Researcher: The target is a UBA/THIF-type NAD/FAD binding protein (MOCS3, UBA4, moeB) from Nitrososphaerota, possibly just one domain: MCGRNRGKRTFSVTPTYHVALNVDDITSIAKDRGFIVENLGDLGISMRTNDISVSFMKSGSAVLVGPKDEQEATSLYKDLLGVKSIITEHKNI

The starting binder is a nanobody, numbered sequentially rather than by an antibody scheme: QVQLVESGGGLVQAGGSLRLSCAASGFTNPPVIMAWYRQAPGKEREWVAAIFLFNDEIKYADSVKGRFTISRDNAKNTVYLQMNSLKPEDTAVYYCYVKAFDSYWGQGTQVTVSA

Modelled complex:
């Protein structure tokens, strides 16, 4: 019940190379996992549950709000993209 | 309550300039993306420019690159769009978009560029 400053953490994930987004595939995967999806046109795609928010740029970079740590953020990122082997860089915001 | 207030639209001759502002307030989660979209009559809304606040990355649509500049005032959660060398095809309602945990859209400001 504590409404304290334990706000959600924000993570930035950037692939080391350009990743072409397949918006239909990401949308399907996200909806299957309970995300509400918003198409942002040429900017990219965003999605959220009650606890997690994810925004993908068309370049493949993403911002994730709500994962507990970098490992969880990276795992979710890869799961939503449907890829298993991708080299990424992280920023904890 | 989250509020987005756009201002700075108006009528201008081709070749002229306008500066749009979007003052954002009432967020419980910090914004992570601020962007501008536009919609011309009978057309779908299209993205124009964005700032990714977590790394200060800035992106532009090809149609405005080199003419428009997006920026922000960190202290006031205000995002700007400087529009130079305006063309009649830039005529549209311009919308502020902010993503924090949720997505929010402003009411829009009209920009009209006369030949």
């Amino acid at each position: 019940m504590c409404g304290r400053n334990r706000g959600k953490r924000t993570f930035s994930v950037t692939p080391t190379y350009h990743v072409a987004l397949n918006v239909d595939d990401i949308t399907s995967i996200a909806k299957d996992r309970g995300f509400i999806v918003e198409n942002l046109g040429d900017l990219g795609i965003s999605m959220r549950t009650n606890d997690i928010s994810v925004s993908f740029m068309k370049s493949g970079s993403a911002v994730l709000v709500g994962p507990k740590d970098e490992q969880e953020a990276t795992s979710l990122y890869k799961d939503l993209l449907g890829v298993k082997s991708i080299i990424t860089e992280h920023k904890n915001i | 309550q989250v509020q987005l207030v756009e201002s700075g639209g108006g009528l201008v001759q081709a070749g002229g300039s306008l500066r749009l502002s979007c003052a954002a307030s009432g967020f419980t989660n910090p914004p992570v993306i601020m962007a501008w979209y536009r919609q011309a009559p009978g057309k779908e809304r299209e993205w124009v420019a964005a700032i990714f606040l977590f790394n200060d990355e800035i992106k532009y649509a090809d149609s405005v690159k080199g003419r428009f500049t997006i920026s922000r005032d960190n202290a006031k959660n205000t995002v700007y769009l400087q529009m130079n060398s305006l063309k009649p095809e830039d005529t549209a309602v311009y919308y502020c978009y902010v993503k924090a945990f949720d997505s929010y859209w402003g009411q829009g400001t009209q920009v009209t560029v006369s030949a």

How does it sit?

Modeller: It lies across the target's strands. The binder's CDR2 covers target residues including Leu43, Met57 and Val63, CDR3 reaches the stretch from Arg48 to Ser53, and the framework meets Glu38, Leu40, Asp42 and Leu43. All structures and binding effects here are computed, not measured. Each step mutates the parent, meaning the best design so far, and is judged against it.

Researcher: The binder's Phe101, in CDR3, nestles among the target's Lys8, Arg48, Asn50, Asp51, Ile52, Ser53 and Val65, with a backbone hydrogen bond to Ser53. True or false: Phe101Val strengthens binding.

Modeller: False; predicted binding is far weaker, and no reliable bound arrangement emerges. Valine is hydrophobic too, but probably too short to fill this pocket.

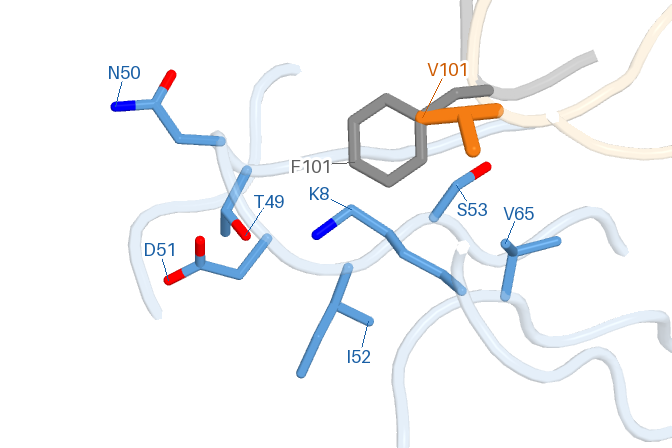
Phe101Val beside the target's Lys8, Ser53 and Val65, with the old side chain gray, the new one orange and target residues blue. The close-ups each come from a single predicted structure, whose polar contacts are dashed; a bond that most other predictions lack is treated as absent in the text.

Researcher: Ala35, in CDR1, makes no consistent target contact. Does Ala35Glu favour or disfavour binding?

Modeller: It strongly disfavours predicted binding, leaving the nanobody's placement uncertain. A larger, charged side chain may be hard to accommodate near the target's hydrophobic Leu43.

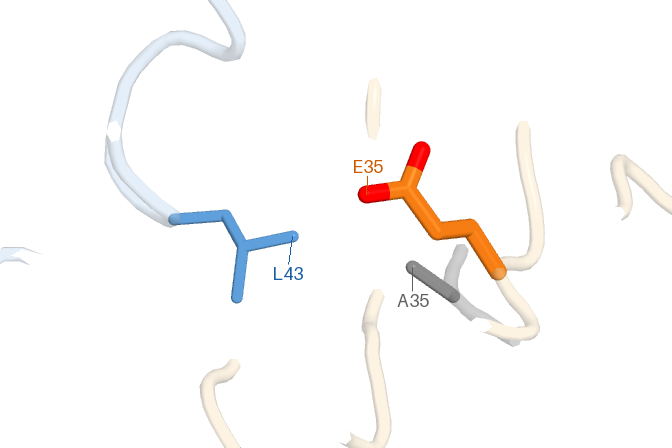
Ala35Glu with the target's Leu43.

Researcher: Now Phe101Gln, replacing the ring held between the target's Lys8, Ile52 and Val65. Stronger or weaker?

Modeller: Much weaker in the prediction, again without a dependable pose. Glutamine reaches further than valine, but its polar amide is presumably a poor substitute for a broad aromatic face.

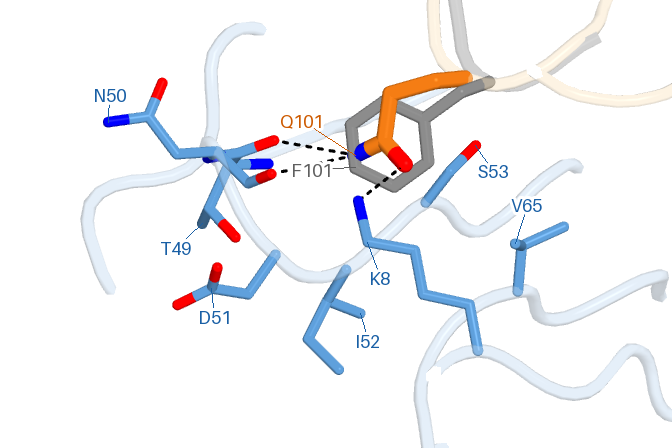
Phe101Gln among the target's Lys8, Ile52, Ser53 and Val65.

Researcher: What is the expected effect of Pro30Asp with Phe54Leu? Pro30, in CDR1, has no lasting target contact, while Phe54, in CDR2, rests on the target's Ser12, Val63 and Ile93.

Modeller: They are expected to enhance binding, and this becomes the parent. Leu54 lies against the target's Thr10, while Asp30 has no regular partner. Leucine may fit better, or losing proline may relax CDR1, but the effects can't be separated.

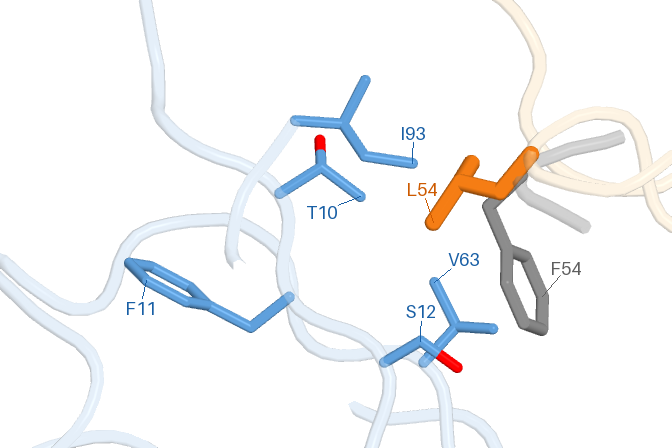
Phe54Leu near the target's Thr10, Ser12, Val63 and Ile93.

Researcher: Ser103, in CDR3, hydrogen-bonds to the target's Glu38. Is Ser103Phe worth it?

Modeller: Probably not; binding is predicted to fall. The ring lies against the target's Glu38, Met47 and Arg48. Elsewhere, the binder's Lys59 meets Met57, and its Lys99 gains hydrogen bonds to Ser55 and the Val54 backbone. These additions apparently don't repay the lost bond to Glu38.

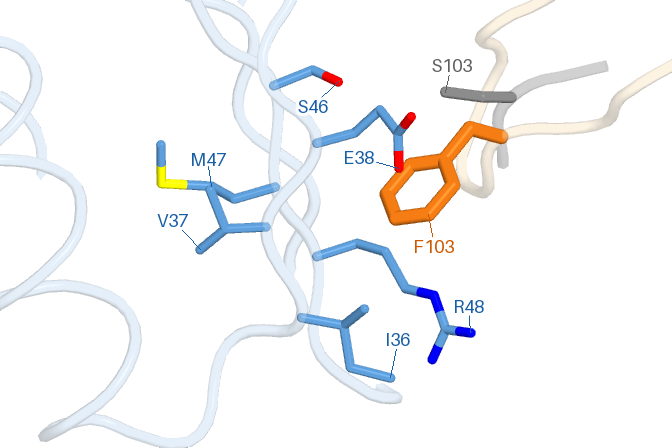
Ser103Phe beside the target's Glu38, Met47 and Arg48.

Researcher: Lys99, also in CDR3, hydrogen-bonds to the target's Ser46 and Ser53. Is binding preserved with Lys99Arg?

Modeller: Preserved and improved, by prediction, so Arg99 joins the parent. It keeps those bonds, leans on Ser46, and adds bonds to the target's Ser55 and the backbone of Met47 and Val54. Its guanidinium group donates hydrogen bonds in several directions, which likely suits this serine-rich surface.

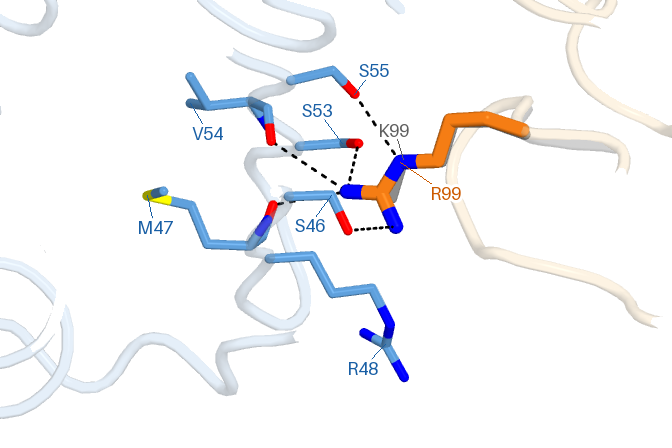
Lys99Arg with the target's Ser46, Met47, Ser53, Val54 and Ser55.

Researcher: Arg99 holds that network, and the binder's Asp102 forms a salt bridge with the target's Arg48. True or false: Arg99Ser with Asp102Glu strengthens binding.

Modeller: False; predicted binding gets weaker. Ser99 only grazes the target's Ser55, Glu102 touches Arg48 without the salt bridge, and the binder's Leu54 loses a contact the parent makes with Ile93. Serine seems too short for the network, though either mutation could contribute.

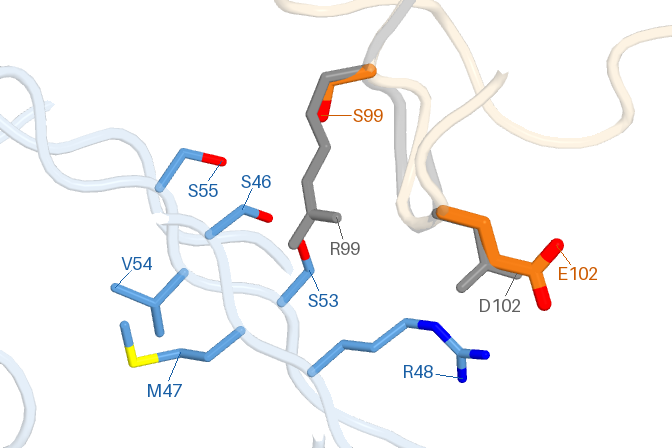
Arg99Ser and Asp102Glu near the target's Ser46, Arg48, Ser53 and Ser55.

Researcher: Comment on Arg99Asn with Ser103Tyr, which replace the binder's links to the target's serines and Glu38.

Modeller: Together they greatly disfavour modelled binding. Asn99 bonds only to the target's Ser46 and Ser55. Tyr103 spreads over Glu38, Ser46, Met47 and Arg48, with hydrogen bonds to the backbone of the last three. Meanwhile the binder's Leu54 leaves Ile93 and its Phe101 leaves Arg48. The new contacts may come at the expense of the overall fit.

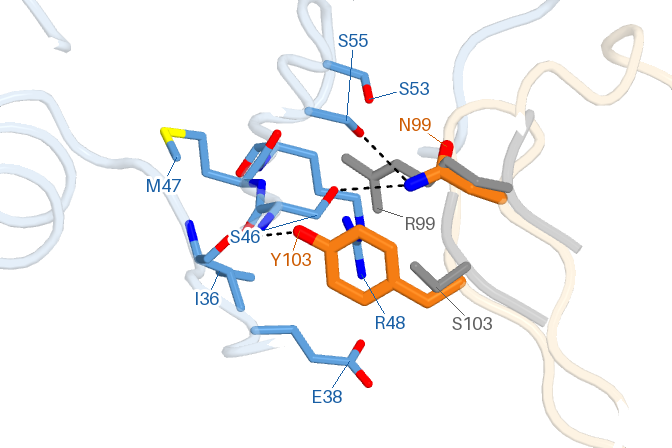
Arg99Asn and Ser103Tyr with the target's Glu38, Ser46, Met47, Arg48 and Ser55.

Researcher: Asn55, in CDR2, brushes the target's Lys91, and Tyr97, in CDR3, sits against its Leu40. With Asn55Gly and Tyr97Asp, is binding stronger or weaker?

Modeller: Far weaker, as predicted, with no trustworthy complex. Aspartate would put a negative charge near the target's hydrophobic Leu40 and acidic Glu38, while glycine could loosen CDR2. Neither can be singled out.

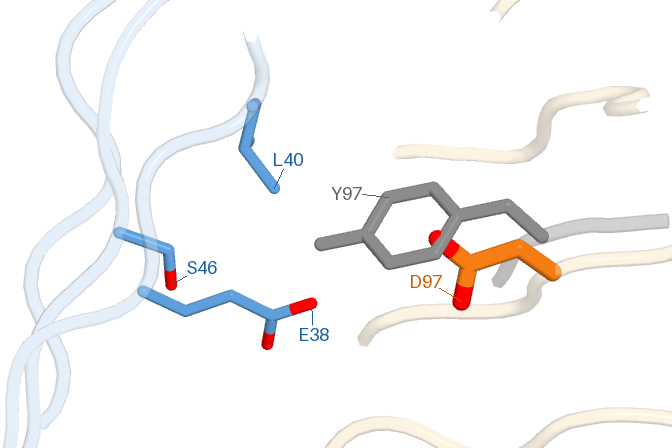
Tyr97Asp near the target's Glu38, Leu40 and Ser46.

Researcher: What should I expect from Arg99Lys with Phe101Ser, changing the serine network and the ring by the target's Val65?

Modeller: They are expected to diminish binding sharply. Lys99 bonds only to the target's Ser53, and Ser101 makes glancing contact with Lys8, Arg48, Ser53 and Val65. Reversing an earlier gain and largely emptying the pocket probably both hurt.

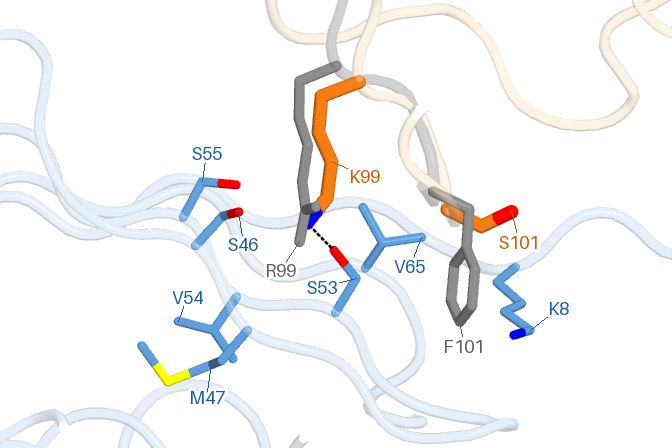
Phe101Ser and Arg99Lys among the target's Lys8, Ser46, Ser53 and Val65.

Researcher: I'm thinking about Asp102Gln, at the salt bridge to the target's Arg48. Worth it?

Modeller: Not for binding; essentially no change is expected, and the parent keeps Asp102. Glutamine still rests against Arg48 without the charge pairing. The salt bridge therefore seems dispensable, which points to Arg99Ser as the likelier cause of the loss seen alongside Asp102Glu.

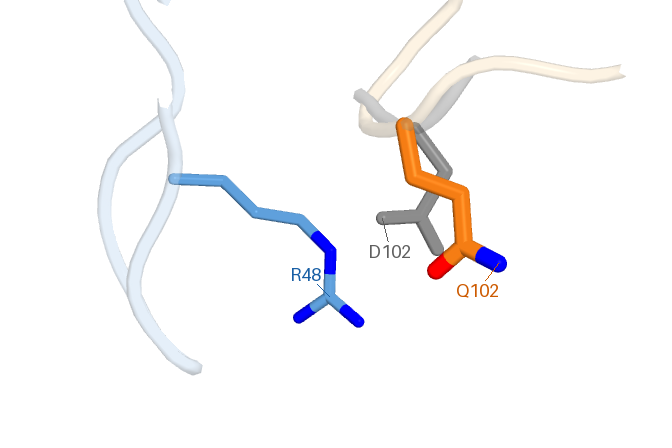
Asp102Gln beside the target's Arg48.

Researcher: Phe101's neighbours include the target's Lys8 and Arg48, as well as Ile52 and Val65. Is binding preserved with Phe101Glu?

Modeller: No, predicted binding is greatly reduced. Glu101 retains only the backbone bond to the target's Ser53, though the binder's Thr28 now reaches Arg6. Glutamate forms no salt bridge with either basic neighbour, suggesting that this pocket rewards ring packing more than charge.

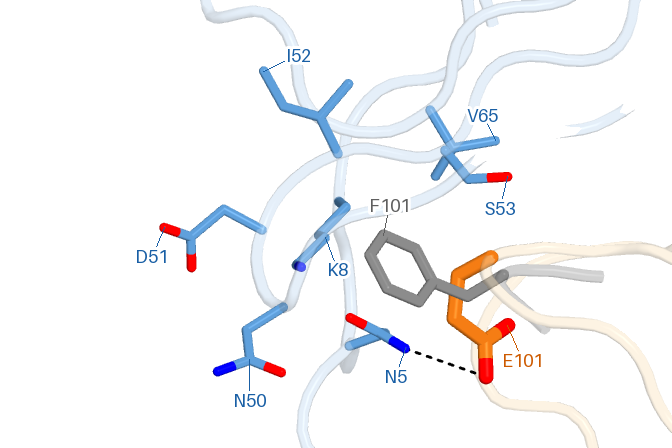
Phe101Glu near the target's Lys8, Asp51, Ser53 and Val65.

Researcher: Tyr97 covers the target's Leu40. True or false: Tyr97Ser strengthens binding.

Modeller: False; modelled binding drops steeply. Ser97 keeps no stable target contact. The binder's Arg99 gains a salt bridge to Glu38, but its Trp105 loses a hydrogen bond to that residue and its Phe101 slips off Arg48. As a lone mutation, this suggests tyrosine both covers Leu40 and helps position its neighbours.

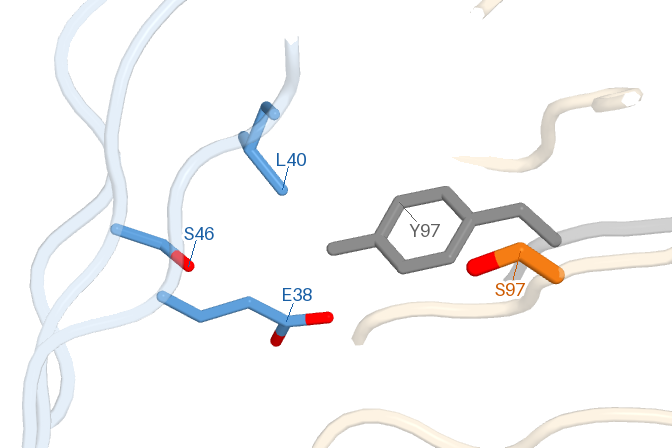
Tyr97Ser with the target's Glu38, Leu40 and Ser46.

Researcher: Arg99 bonds to the target's Ser46, Ser53, Ser55 and nearby backbone. Does Arg99His favour or disfavour binding?

Modeller: It heavily disfavours computed binding. Histidine keeps only the bonds to Ser53 and Ser55. The binder's Asn29 gains a hydrogen bond to Asn5, but its Tyr37, Leu54 and Phe101 lose their links to Leu40's backbone, Thr10 and Arg48, respectively. A shorter side chain here seems to unsettle the wider interface.

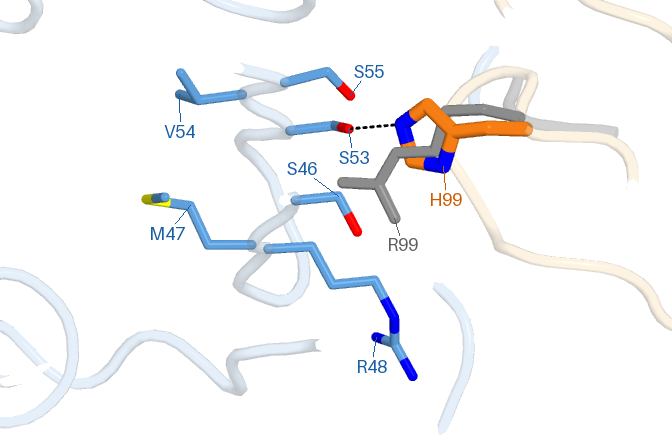
Arg99His beside the target's Ser46, Ser53 and Ser55.

Researcher: And Arg99Tyr, at that same serine cluster: stronger or weaker?

Modeller: Predicted to be much weaker. Tyrosine bonds to the target's Ser53 and Val54 backbone and presses against Ser55 and Val63, but drops the links to Ser46 and Met47. The binder's Leu54 also loses Ile93. Length alone apparently isn't enough, since a single hydroxyl can't match arginine's spread of donors.

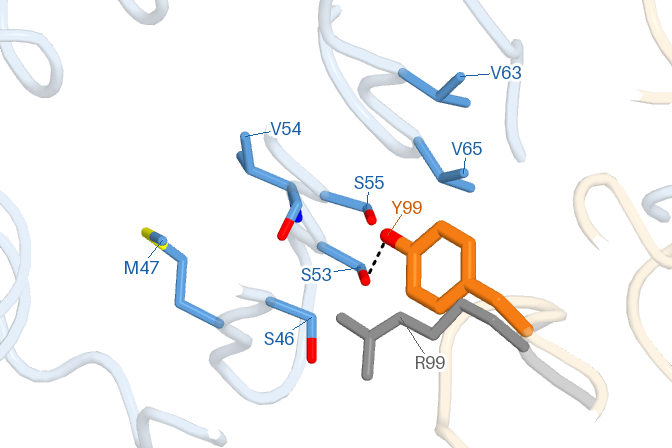
Arg99Tyr with the target's Ser53, Val54, Ser55 and Val63.

Researcher: Asn29, in CDR1, skims the target's Lys8, and Tyr97 lies on its Leu40. What is the expected effect of Asn29Val with Tyr97Thr?

Modeller: They are expected to diminish binding severely, and the pose becomes unreliable. Given the result for Tyr97Ser, losing the tyrosine could be enough, so this says little about Val29.

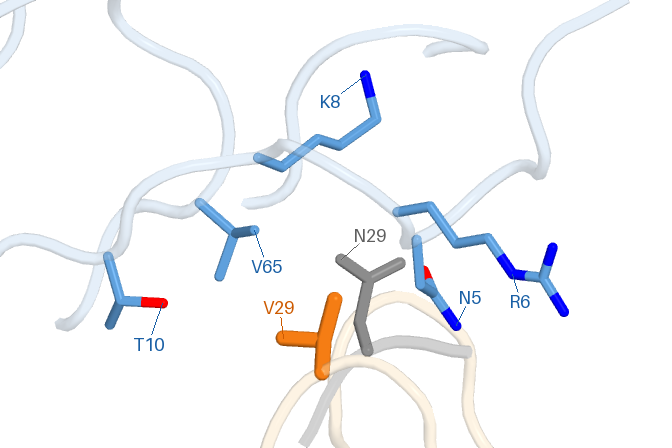
Asn29Val near the target's Asn5, Arg6 and Lys8.

Researcher: What about Asn29Phe, replacing that light touch on the target's Lys8? Worth it?

Modeller: Probably, yes. A gain in binding is predicted, and it becomes the parent. Phe29 settles against the target's Asn5, Arg6 and Lys8, while the binder's Thr28 meets Arg6 and its Asp30 forms a salt bridge with Arg4. Aromatic rings pair well with long basic side chains, so this one likely draws CDR1 onto the target's N-terminal loop.

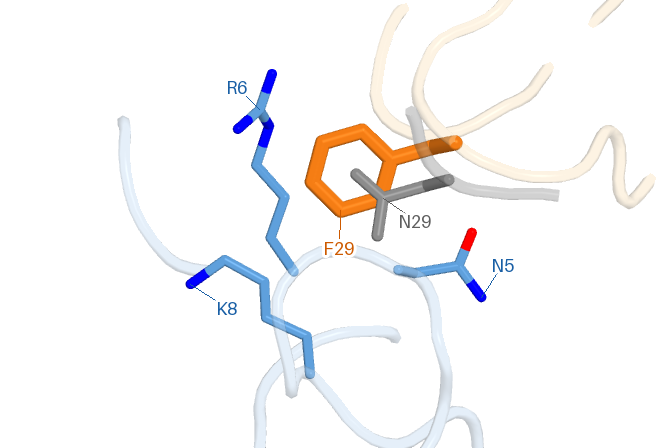
Asn29Phe with the target's Asn5, Arg6 and Lys8.

Researcher: Which design is best overall?

Modeller: The one carrying Asn29Phe, Pro30Asp, Phe54Leu and Lys99Arg. Its interface is modelled with confidence, and its predicted binding is far better than the starting design's: QVQLVESGGGLVQAGGSLRLSCAASGFTFDPVIMAWYRQAPGKEREWVAAIFLLNDEIKYADSVKGRFTISRDNAKNTVYLQMNSLKPEDTAVYYCYVRAFDSYWGQGTQVTVSA

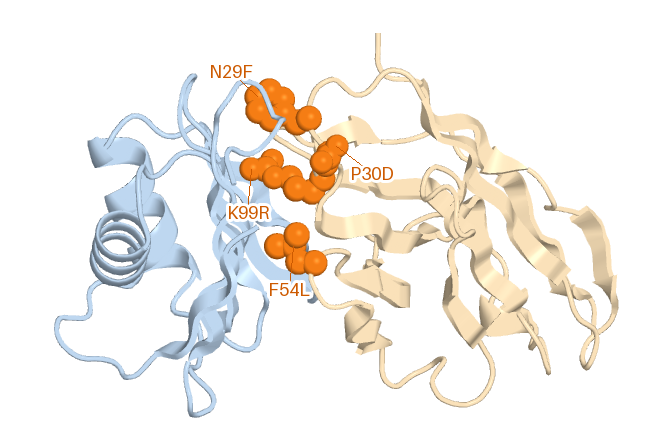
The final complex, with the target pale blue, the binder pale orange and side chains that differ from the start as orange spheres.

Researcher: So what does this target want from a binder?

Modeller: The predictions favour a CDR3 with phenylalanine at 101 filling the pocket by the target's Lys8, Ile52 and Val65, arginine at 99 bonding across its serines and backbone, and tyrosine at 97 covering Leu40. Position 103 does best as a small hydrogen-bond donor to Glu38, while 102 tolerates neutral glutamine.

They also favour an aromatic ring at binder position 29 against the basic N-terminal loop. Asp30 pairs with the target's Arg4 and Leu54 sits by Thr10, Val63 and Ile93, though those two mutations are supported only as a pair. The binder's Tyr37, Trp47, Phe52 and Trp105 complete the interface but remain untested.

The predictions argue against shrinking the rings at 97 or 101, replacing Arg99, and putting glutamate at 35 or a bulky ring at 103. Added contacts are not enough if they cost the interactions that seem to hold the binder in place.